The surface covered by the binder stretched across several helices, an exposed strand edge and neighbouring loops of serine/threonine protein phosphatase 1 from Chitinimonas. The 75-residue minibinder lay over it with two strands, a long loop and a helix. All structures and substitution effects were computed rather than measured.

Target sequence: MSESSSVRPRIAFLPRNEKGRDFVVGDLHGCRRDLEVLLVAAGFDPRRGDRLFATGDLVDRGPDAMGCLNLLRQPWFYSVLGNHEQMLLDAMGGDDAAIALSVANGGEWALGRILKRDPALQAAAQVLARLPHVLVVGPGTPERFNLVHAALLQAPAGKQLYRDADLDARLANADDKVVERLIWNRTLADEAAEAALRHPVPSWTEGLSITYCGHNPVPYPIIFNSHCHIDTGAGYEGNVDVNRQDSGAPMRLTLAEHHGGDPIFYTR

Starting binder: MEVSKKDYIDEEAGVRIIEVEQLDDDEESVFDDVDFDDDFSLDDFLESRDEALRSSAEAFFEKYGDKLDLPAYLR

The predicted pose of the binder on its target:
């Protein structure tokens, strides 16, 4: 078996929360202050055992990328790796093409820190490089949820999804493109947003627990094929587009309070 | 920090949404500020986090691992 982490996805497991509540926040993109406002509104209290999970994309675009990275120091905060964190790590390796890609996607905030080898950014990068691509919380319980940056897409043709059993087996037979799909796929979210325009219903895939994901902004939280799309555009300005058209929904940050059923969403 | 909340069910999405606005000018951080500018030890961080995650995964597989049929779960 190959020992290269770049080939196999990293999957981590946590037990269900026996003490407090679990919350999930969509792509932060530097919006640390908006997150704190939502946490106050939700009555979030880590001293009572509450935990916060992020869909990744902690950095770029918004005003406080380092403040969002600093959340990784909190023992109650968990995140999966987003594509913006991967772009940041690649840019820190010094390749001109990687730097250009990061800047094109809102990563200019990091350039000065990369050039001067800022110790805080380097420390954060060591943590980022070890973040899971998928996080499973509460396996074997009705409170189970999964967390991925983009989508649990197994095969693009037919849009086959990984299920709980595949995650529990640590994606043993995944191909060499799986990490790219986990953090870069856009097609599942595009389909979700288009379906939501036709009728407003949650939809579920048998054998897959609710899976919180981000990456592509949607106009409001959408549950589609067991994926709870919770990136509502934090760090961007204006309104969310659906199918390249203005949806009328302003860009916001969304926080989900996870229950063993339908989540409660806080947005601002 | 004072906030307002507007709690409703979004008919198009079929979900419960609480819209939140901050009402005052309070900009103090809600949580203790621990950051990567402070003394940071990767080994200490990994030990605390990896131990917790490893222990949780081991407890899960110890309790349920022999009940998994990997061929069936991989399809």
């Amino acid at each position: 078996m190959s020992e290269s982490s770049s080939v196999r996805p990293r999957i981590a497991f946590l037990p269900r929360n026996e003490k407090g509540r679990d919350f999930v926040v969509g792509d932060l993109h530097g919006c640390r202050r908006d997150l704190e406002v939502l946490l106050v509104a939700a009555g979030f209290d880590p001293r009572r055992g509450d935990r916060l999970f992020a869909t990744g994309d902690l950095v770029d675009r918004g005003p406080d990328a380092m403040g969002c990275l600093n959340l990784l120091r909190q023992p109650w905060f968990y995140s999966v790796l987003g594509n913006h964190e991967q772009m940041l790590l690649d840019a820190m390796g010094g390749d001109d093409a990687a730097i250009a890609l990061s800047v094109a996607n809102g990563g200019e905030w990091a350039l000065g820190r990369i050039l001067k080898r800022d110790p805080a950014l380097q420390a954060a990068a060591q943590v980022l490089a070890r973040l899971p691509h998928v996080l499973v919380v509460g396996p074997g319980t009705p409170e189970r949820f999964n967390l991925v940056h983009a989508a649990l897409l197994q095969a693009p043709a037919g849009k086959q999804l990984y299920r709980d059993a595949d995650l529990d087996a640590r994606l043993a037979n995944a191909d060499d493109k799986v990490v790219e799909r986990l953090i870069w796929n856009r097609t599942l979210a595009d389909e979700a947003a288009e379906a939501a325009l036709r009728h407003p219903v949650p939809s579920w895939t048998e054998g897959l627990s609710i899976t919180y994901c981000g990456h592509n902004p949607v106009p409001y939280p959408i549950i589609f094929n067991s994926h709870c799309h919770i990136d509502t555009g934090a760090g961007y300005e204006g309104n969310v587009d659906v199918n390249r058209q203005d949806s009328g929904a302003p860009m916001r940050l969304t926080l989900a309070e996870h229950h063993g059923g339908d989540p409660i969403f806080y947005t601002r | 920090m004072e906030v307002s909340k507007k709690d409703y069910i979004d008919e198009e999405a079929g979900v419960r949404i609480i819209e939140v606005e901050q009402l005052d000018d309070d900009e103090e951080s809600v949580f203790d500020d621990v950051d990567f500018d402070d003394d940071f030890s990767l080994d200490d961080f990994l030990e605390s986090r990896d131990e917790a995650l490893r222990s949780s995964a081991e407890a899960f597989f110890e309790k349920y691992g022999d009940k998994l049929d990997l061929p069936a779960y991989l399809r």

## Variant 1: D35S and F36L

Per the predictions, D35S with F36L appeared to compromise binding, so the starting design stayed. In the binder's long loop, F36 had nestled between target helices. Leucine no longer reached the target's L72 or V127, suggesting an underfilled pocket, although serine also lost packing against target N70.

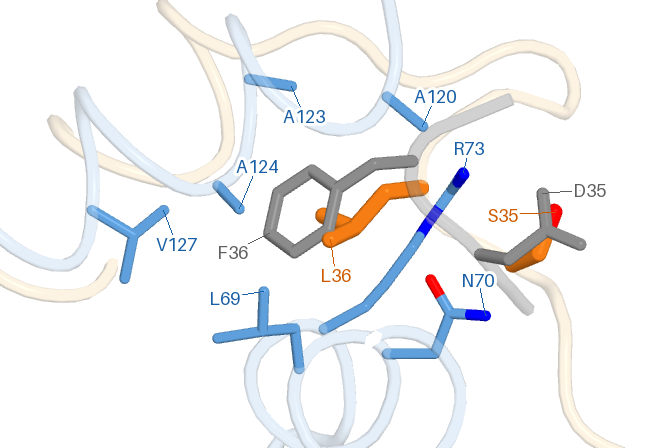
F36L and D35S near target L69, N70, R73 and V127, with old side chains gray, new ones orange and target residues blue. The close-ups each come from a single predicted structure, whose polar contacts are dashed; the discussion ignores those that don't recur across predictions.

## Variant 2: V15F and D35S

Under V15F and D35S, predicted affinity went up, and both were carried forward. On the binder's second strand, valine had touched only target F265; phenylalanine added P202, I223 and D262. Serine kept aspartate's contacts, so the larger ring was the likelier contributor, though neither substitution was tested alone.

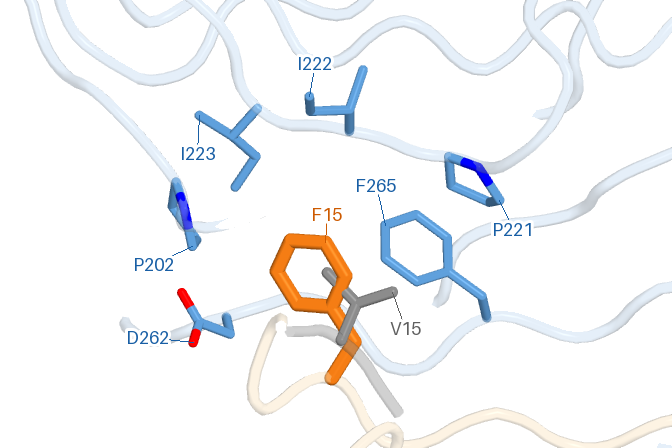
V15F beside target P202, I223, D262 and F265.

## Variant 3: L53Y

The takeaway for L53Y was that modelled binding improved, and it joined the best design so far. Leucine, on the binder's helix, had met only target L14. Tyrosine also reached A12, Y78 and L135, probably because its broad ring covered more of this largely hydrophobic patch.

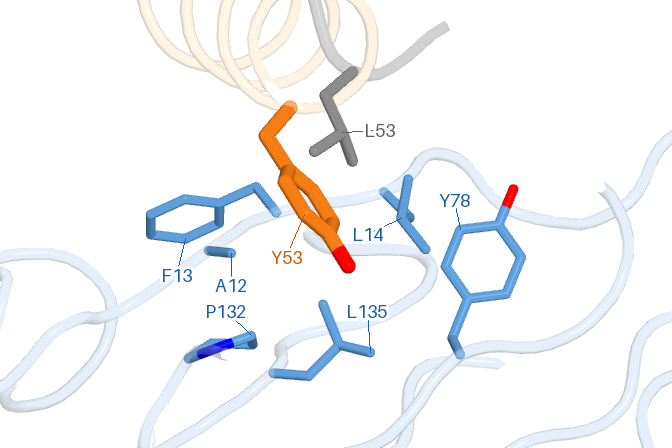
L53Y beside target A12, L14, Y78 and L135.

## Variant 4: F31D and V34L

Checked in silico, F31D with V34L looked like a downgrade and was dropped. The binder's loop residue F31 had rested against target E36, L39, F44 and W76. Aspartate made no lasting contact, plausibly because its charge suited neither the greasy residues nor the glutamate. Nearby, leucine kept target R73 but lost Q74.

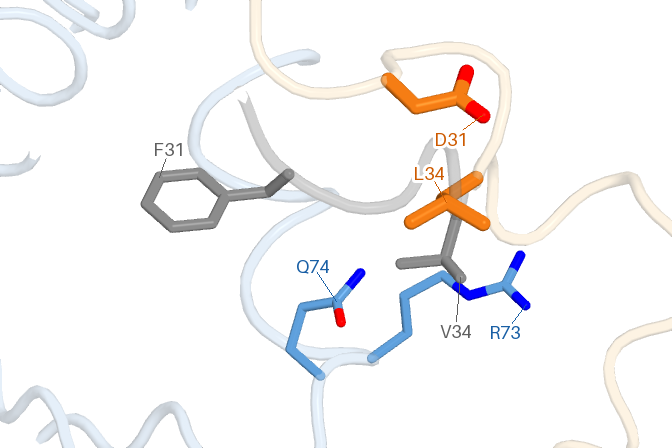
F31D and V34L near target R73 and Q74, with the old binder laid onto the new pose.

## Variant 5: S35D and Y53I

If S35D and Y53I were made, the binder was expected to bind worse, so neither was kept. Aspartate preserved serine's loop contacts, whereas isoleucine retained only target L14 of tyrosine's partners. That pointed again to the aromatic ring, though binder D38 also lost its salt bridge to target R73.

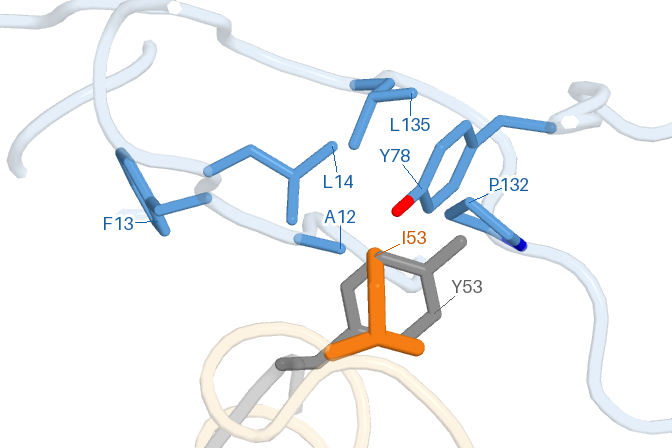
Y53I beside target A12, L14, Y78 and L135.

## Variant 6: V34L

V34L alone appeared to have no real effect on predicted binding and was not retained. Like valine, leucine lay against target R73 and Q74. Its backbone gained a hydrogen bond to Q74 as binder D32 lost one. This result implicated F31D in the decline of variant 4.

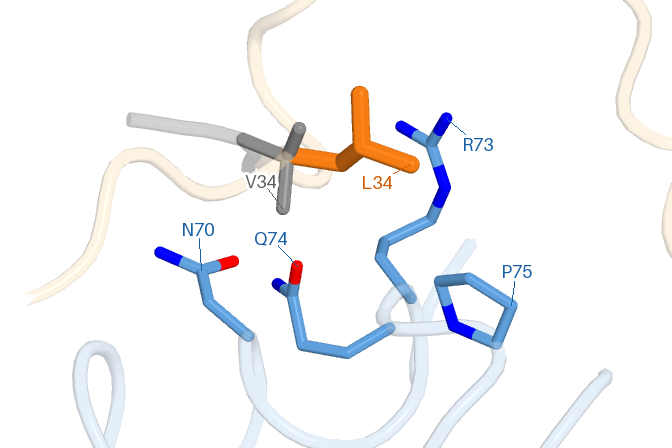
V34L beside target R73 and Q74.

## Variant 7: A57Y and F61W

By the calculations, A57Y with F61W appeared neutral, leaving the best design so far unchanged. On the binder's helix, tyrosine kept alanine's contact with target F13 and added R170. Tryptophan lost F13 and only grazed target D168, so gain and loss may have cancelled.

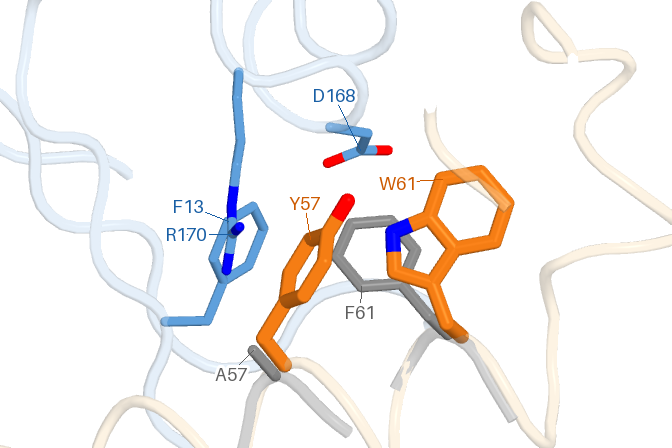
A57Y and F61W near target F13, D168 and R170.

## Variant 8: L46P

Under L46P, computed affinity fell sharply, and leucine stayed. It had packed against target Q126, V127 and R130; proline met R73 and P75 instead, and distant contacts shifted too. Proline lacks the backbone hydrogen that helices rely on, so it probably distorted the binder's helix and its seating.

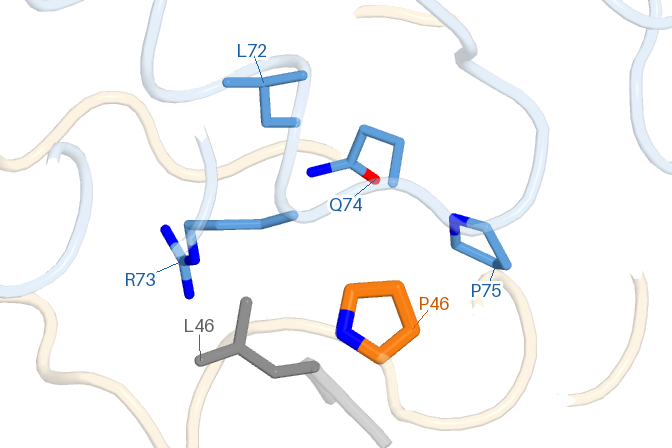
L46P near target R73 and P75, with the old binder laid onto the new pose.

## Variant 9: E12F and Y53S

For E12F with Y53S, the takeaway was that predicted binding deteriorated, and both were discarded. In a binder loop, glutamate had only brushed target V201, while phenylalanine settled against P200 and Y220. Serine, however, gave up tyrosine's patch and merely skimmed target F13 and L14, a loss that seemingly outweighed the new packing.

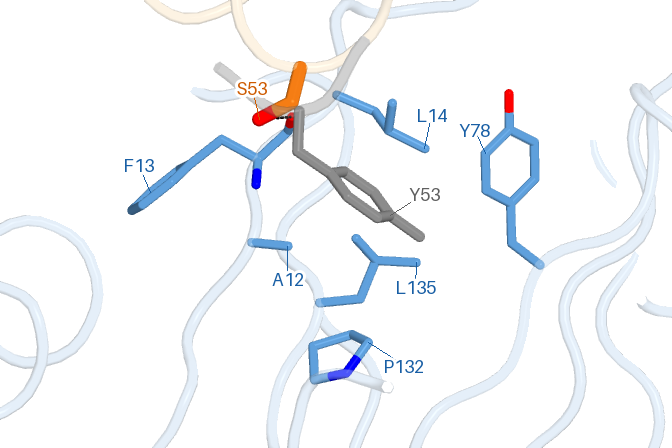
Y53S near target F13, L14, Y78 and L135.

## Variant 10: F15Y

Checked computationally, F15Y looked like a wash, so phenylalanine remained on the binder's strand. Tyrosine kept target P202, I223 and F265, traded D262 for I222, and hydrogen-bonded to the backbone of I223. Either ring apparently served, with no net benefit from the hydroxyl.

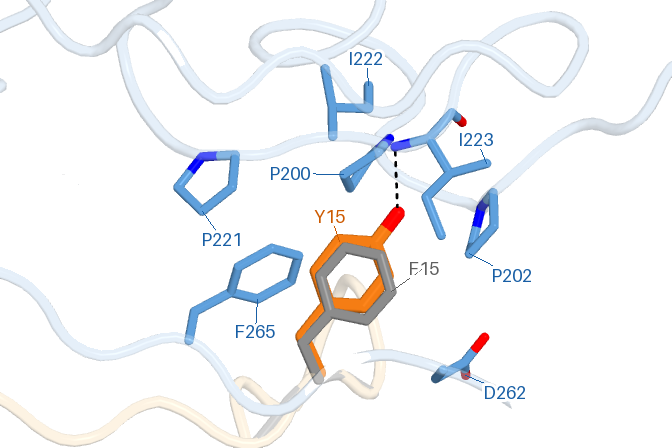
F15Y beside target P202, I222, I223 and F265.

## Variant 11: M1R and D37E

With M1R and D37E, the binder was predicted to bind worse, and neither was adopted. Its terminal methionine had covered target V37 and V40; arginine found no stable partner, perhaps because charge suited those valines poorly. Glutamate escaped the like charge of target D118 but scarcely reached R113 and A120. The binder's long loop also lost hydrogen bonds to target R33 and E36.

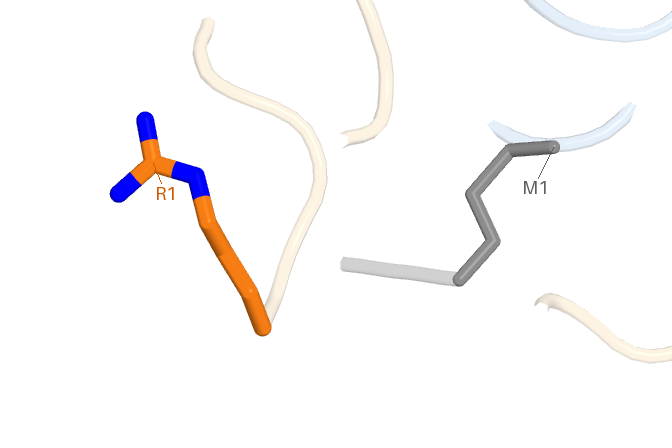
M1R, with the old binder laid onto the new pose and no target residue close enough to draw.

## Variant 12: A13T and A52E

A13T with A52E appeared to improve modelled binding, and both entered the best design so far. Each alanine had made only glancing contact. Threonine, in a binder loop, now leaned on target P200, while glutamate, on the helix, packed against target L14 and Y78 and hydrogen-bonded to Y78. Longer reach at either position could explain the gain.

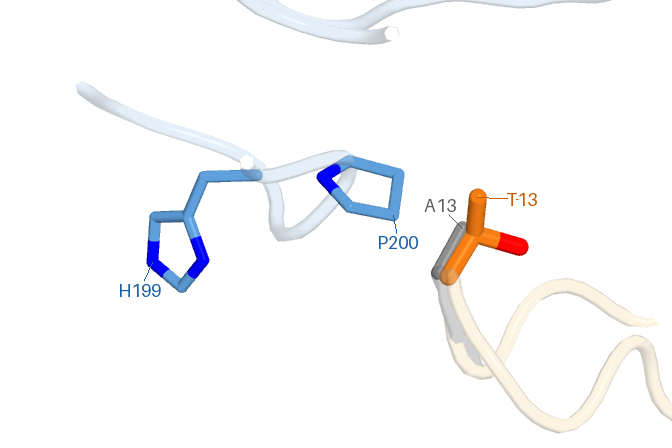
A13T beside target H199 and P200.

## Variant 13: E27Q and L42M

Per the predictions, E27Q with L42M appeared neutral and was set aside. Binder loop position 27 hardly met target R33, charged or not. On the helix, methionine kept leucine's contact with target A123 but lost Q126, apparently at little cost.

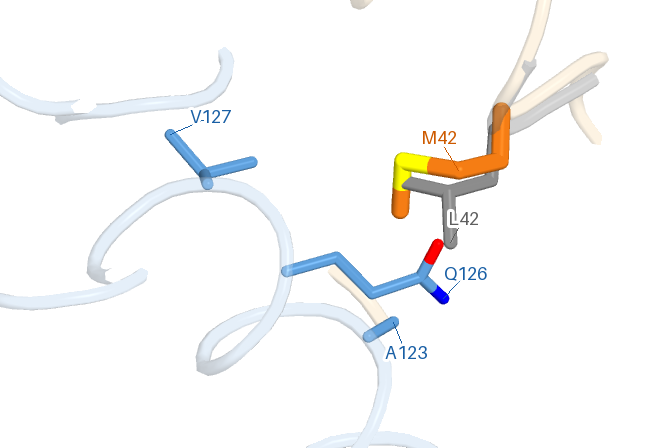
L42M near target A123, Q126 and V127.

## Variant 14: V30M and F61E

Under V30M and F61E, expected affinity held steady, and neither was kept. In the binder's loop, methionine retained target V40, shifted its packing from E36 to L39, and made a backbone hydrogen bond to E36. On the helix, glutamate lost phenylalanine's contacts with target F13, D168 and R170. Either those mattered little or methionine compensated; the contacts did not settle which.

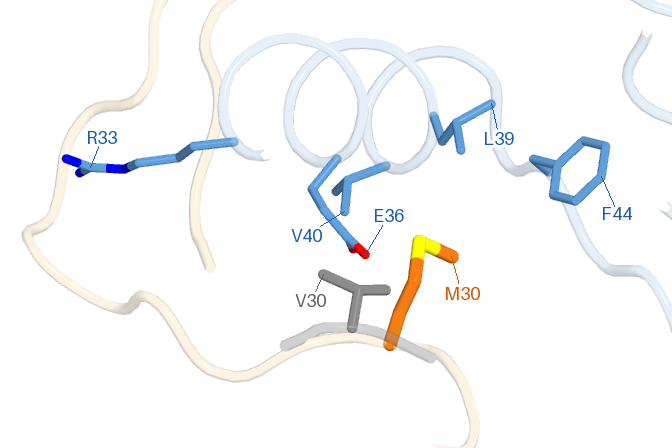
V30M beside target E36, L39 and V40.

## What the predictions favored

The best design overall was variant 12, which carried A13T, V15F, D35S, A52E and L53Y and was predicted to bind far better than the start.

Final binder: MEVSKKDYIDEETGFRIIEVEQLDDDEESVFDDVSFDDDFSLDDFLESRDEEYRSSAEAFFEKYGDKLDLPAYLR

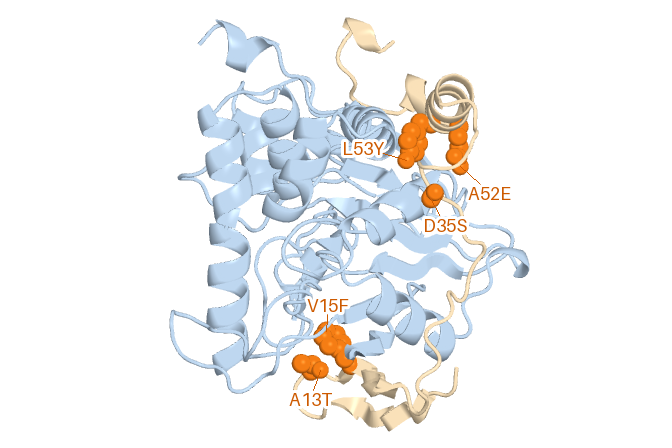
The final complex, with the target pale blue, the binder pale orange and side chains that differ from the start as orange spheres.

In the modelled interface, binder R16, I18 and V20 paired backbones with the target's strand at F265 and T267, while binder D38 and D50 formed salt bridges with target R73 and R130, respectively.

Around that frame, the predictions favored binder aromatics on hydrophobic patches: tyrosine at 53 most clearly, phenylalanine or tyrosine at 15, and phenylalanine at 31 and probably 36. They also favored leucine at 46, threonine at 13 together with glutamate at 52, and possibly methionine at 1. They argued against proline at helix position 46, aspartate at 31 and, on evidence partly from paired substitutions, smaller side chains at 36 and 53.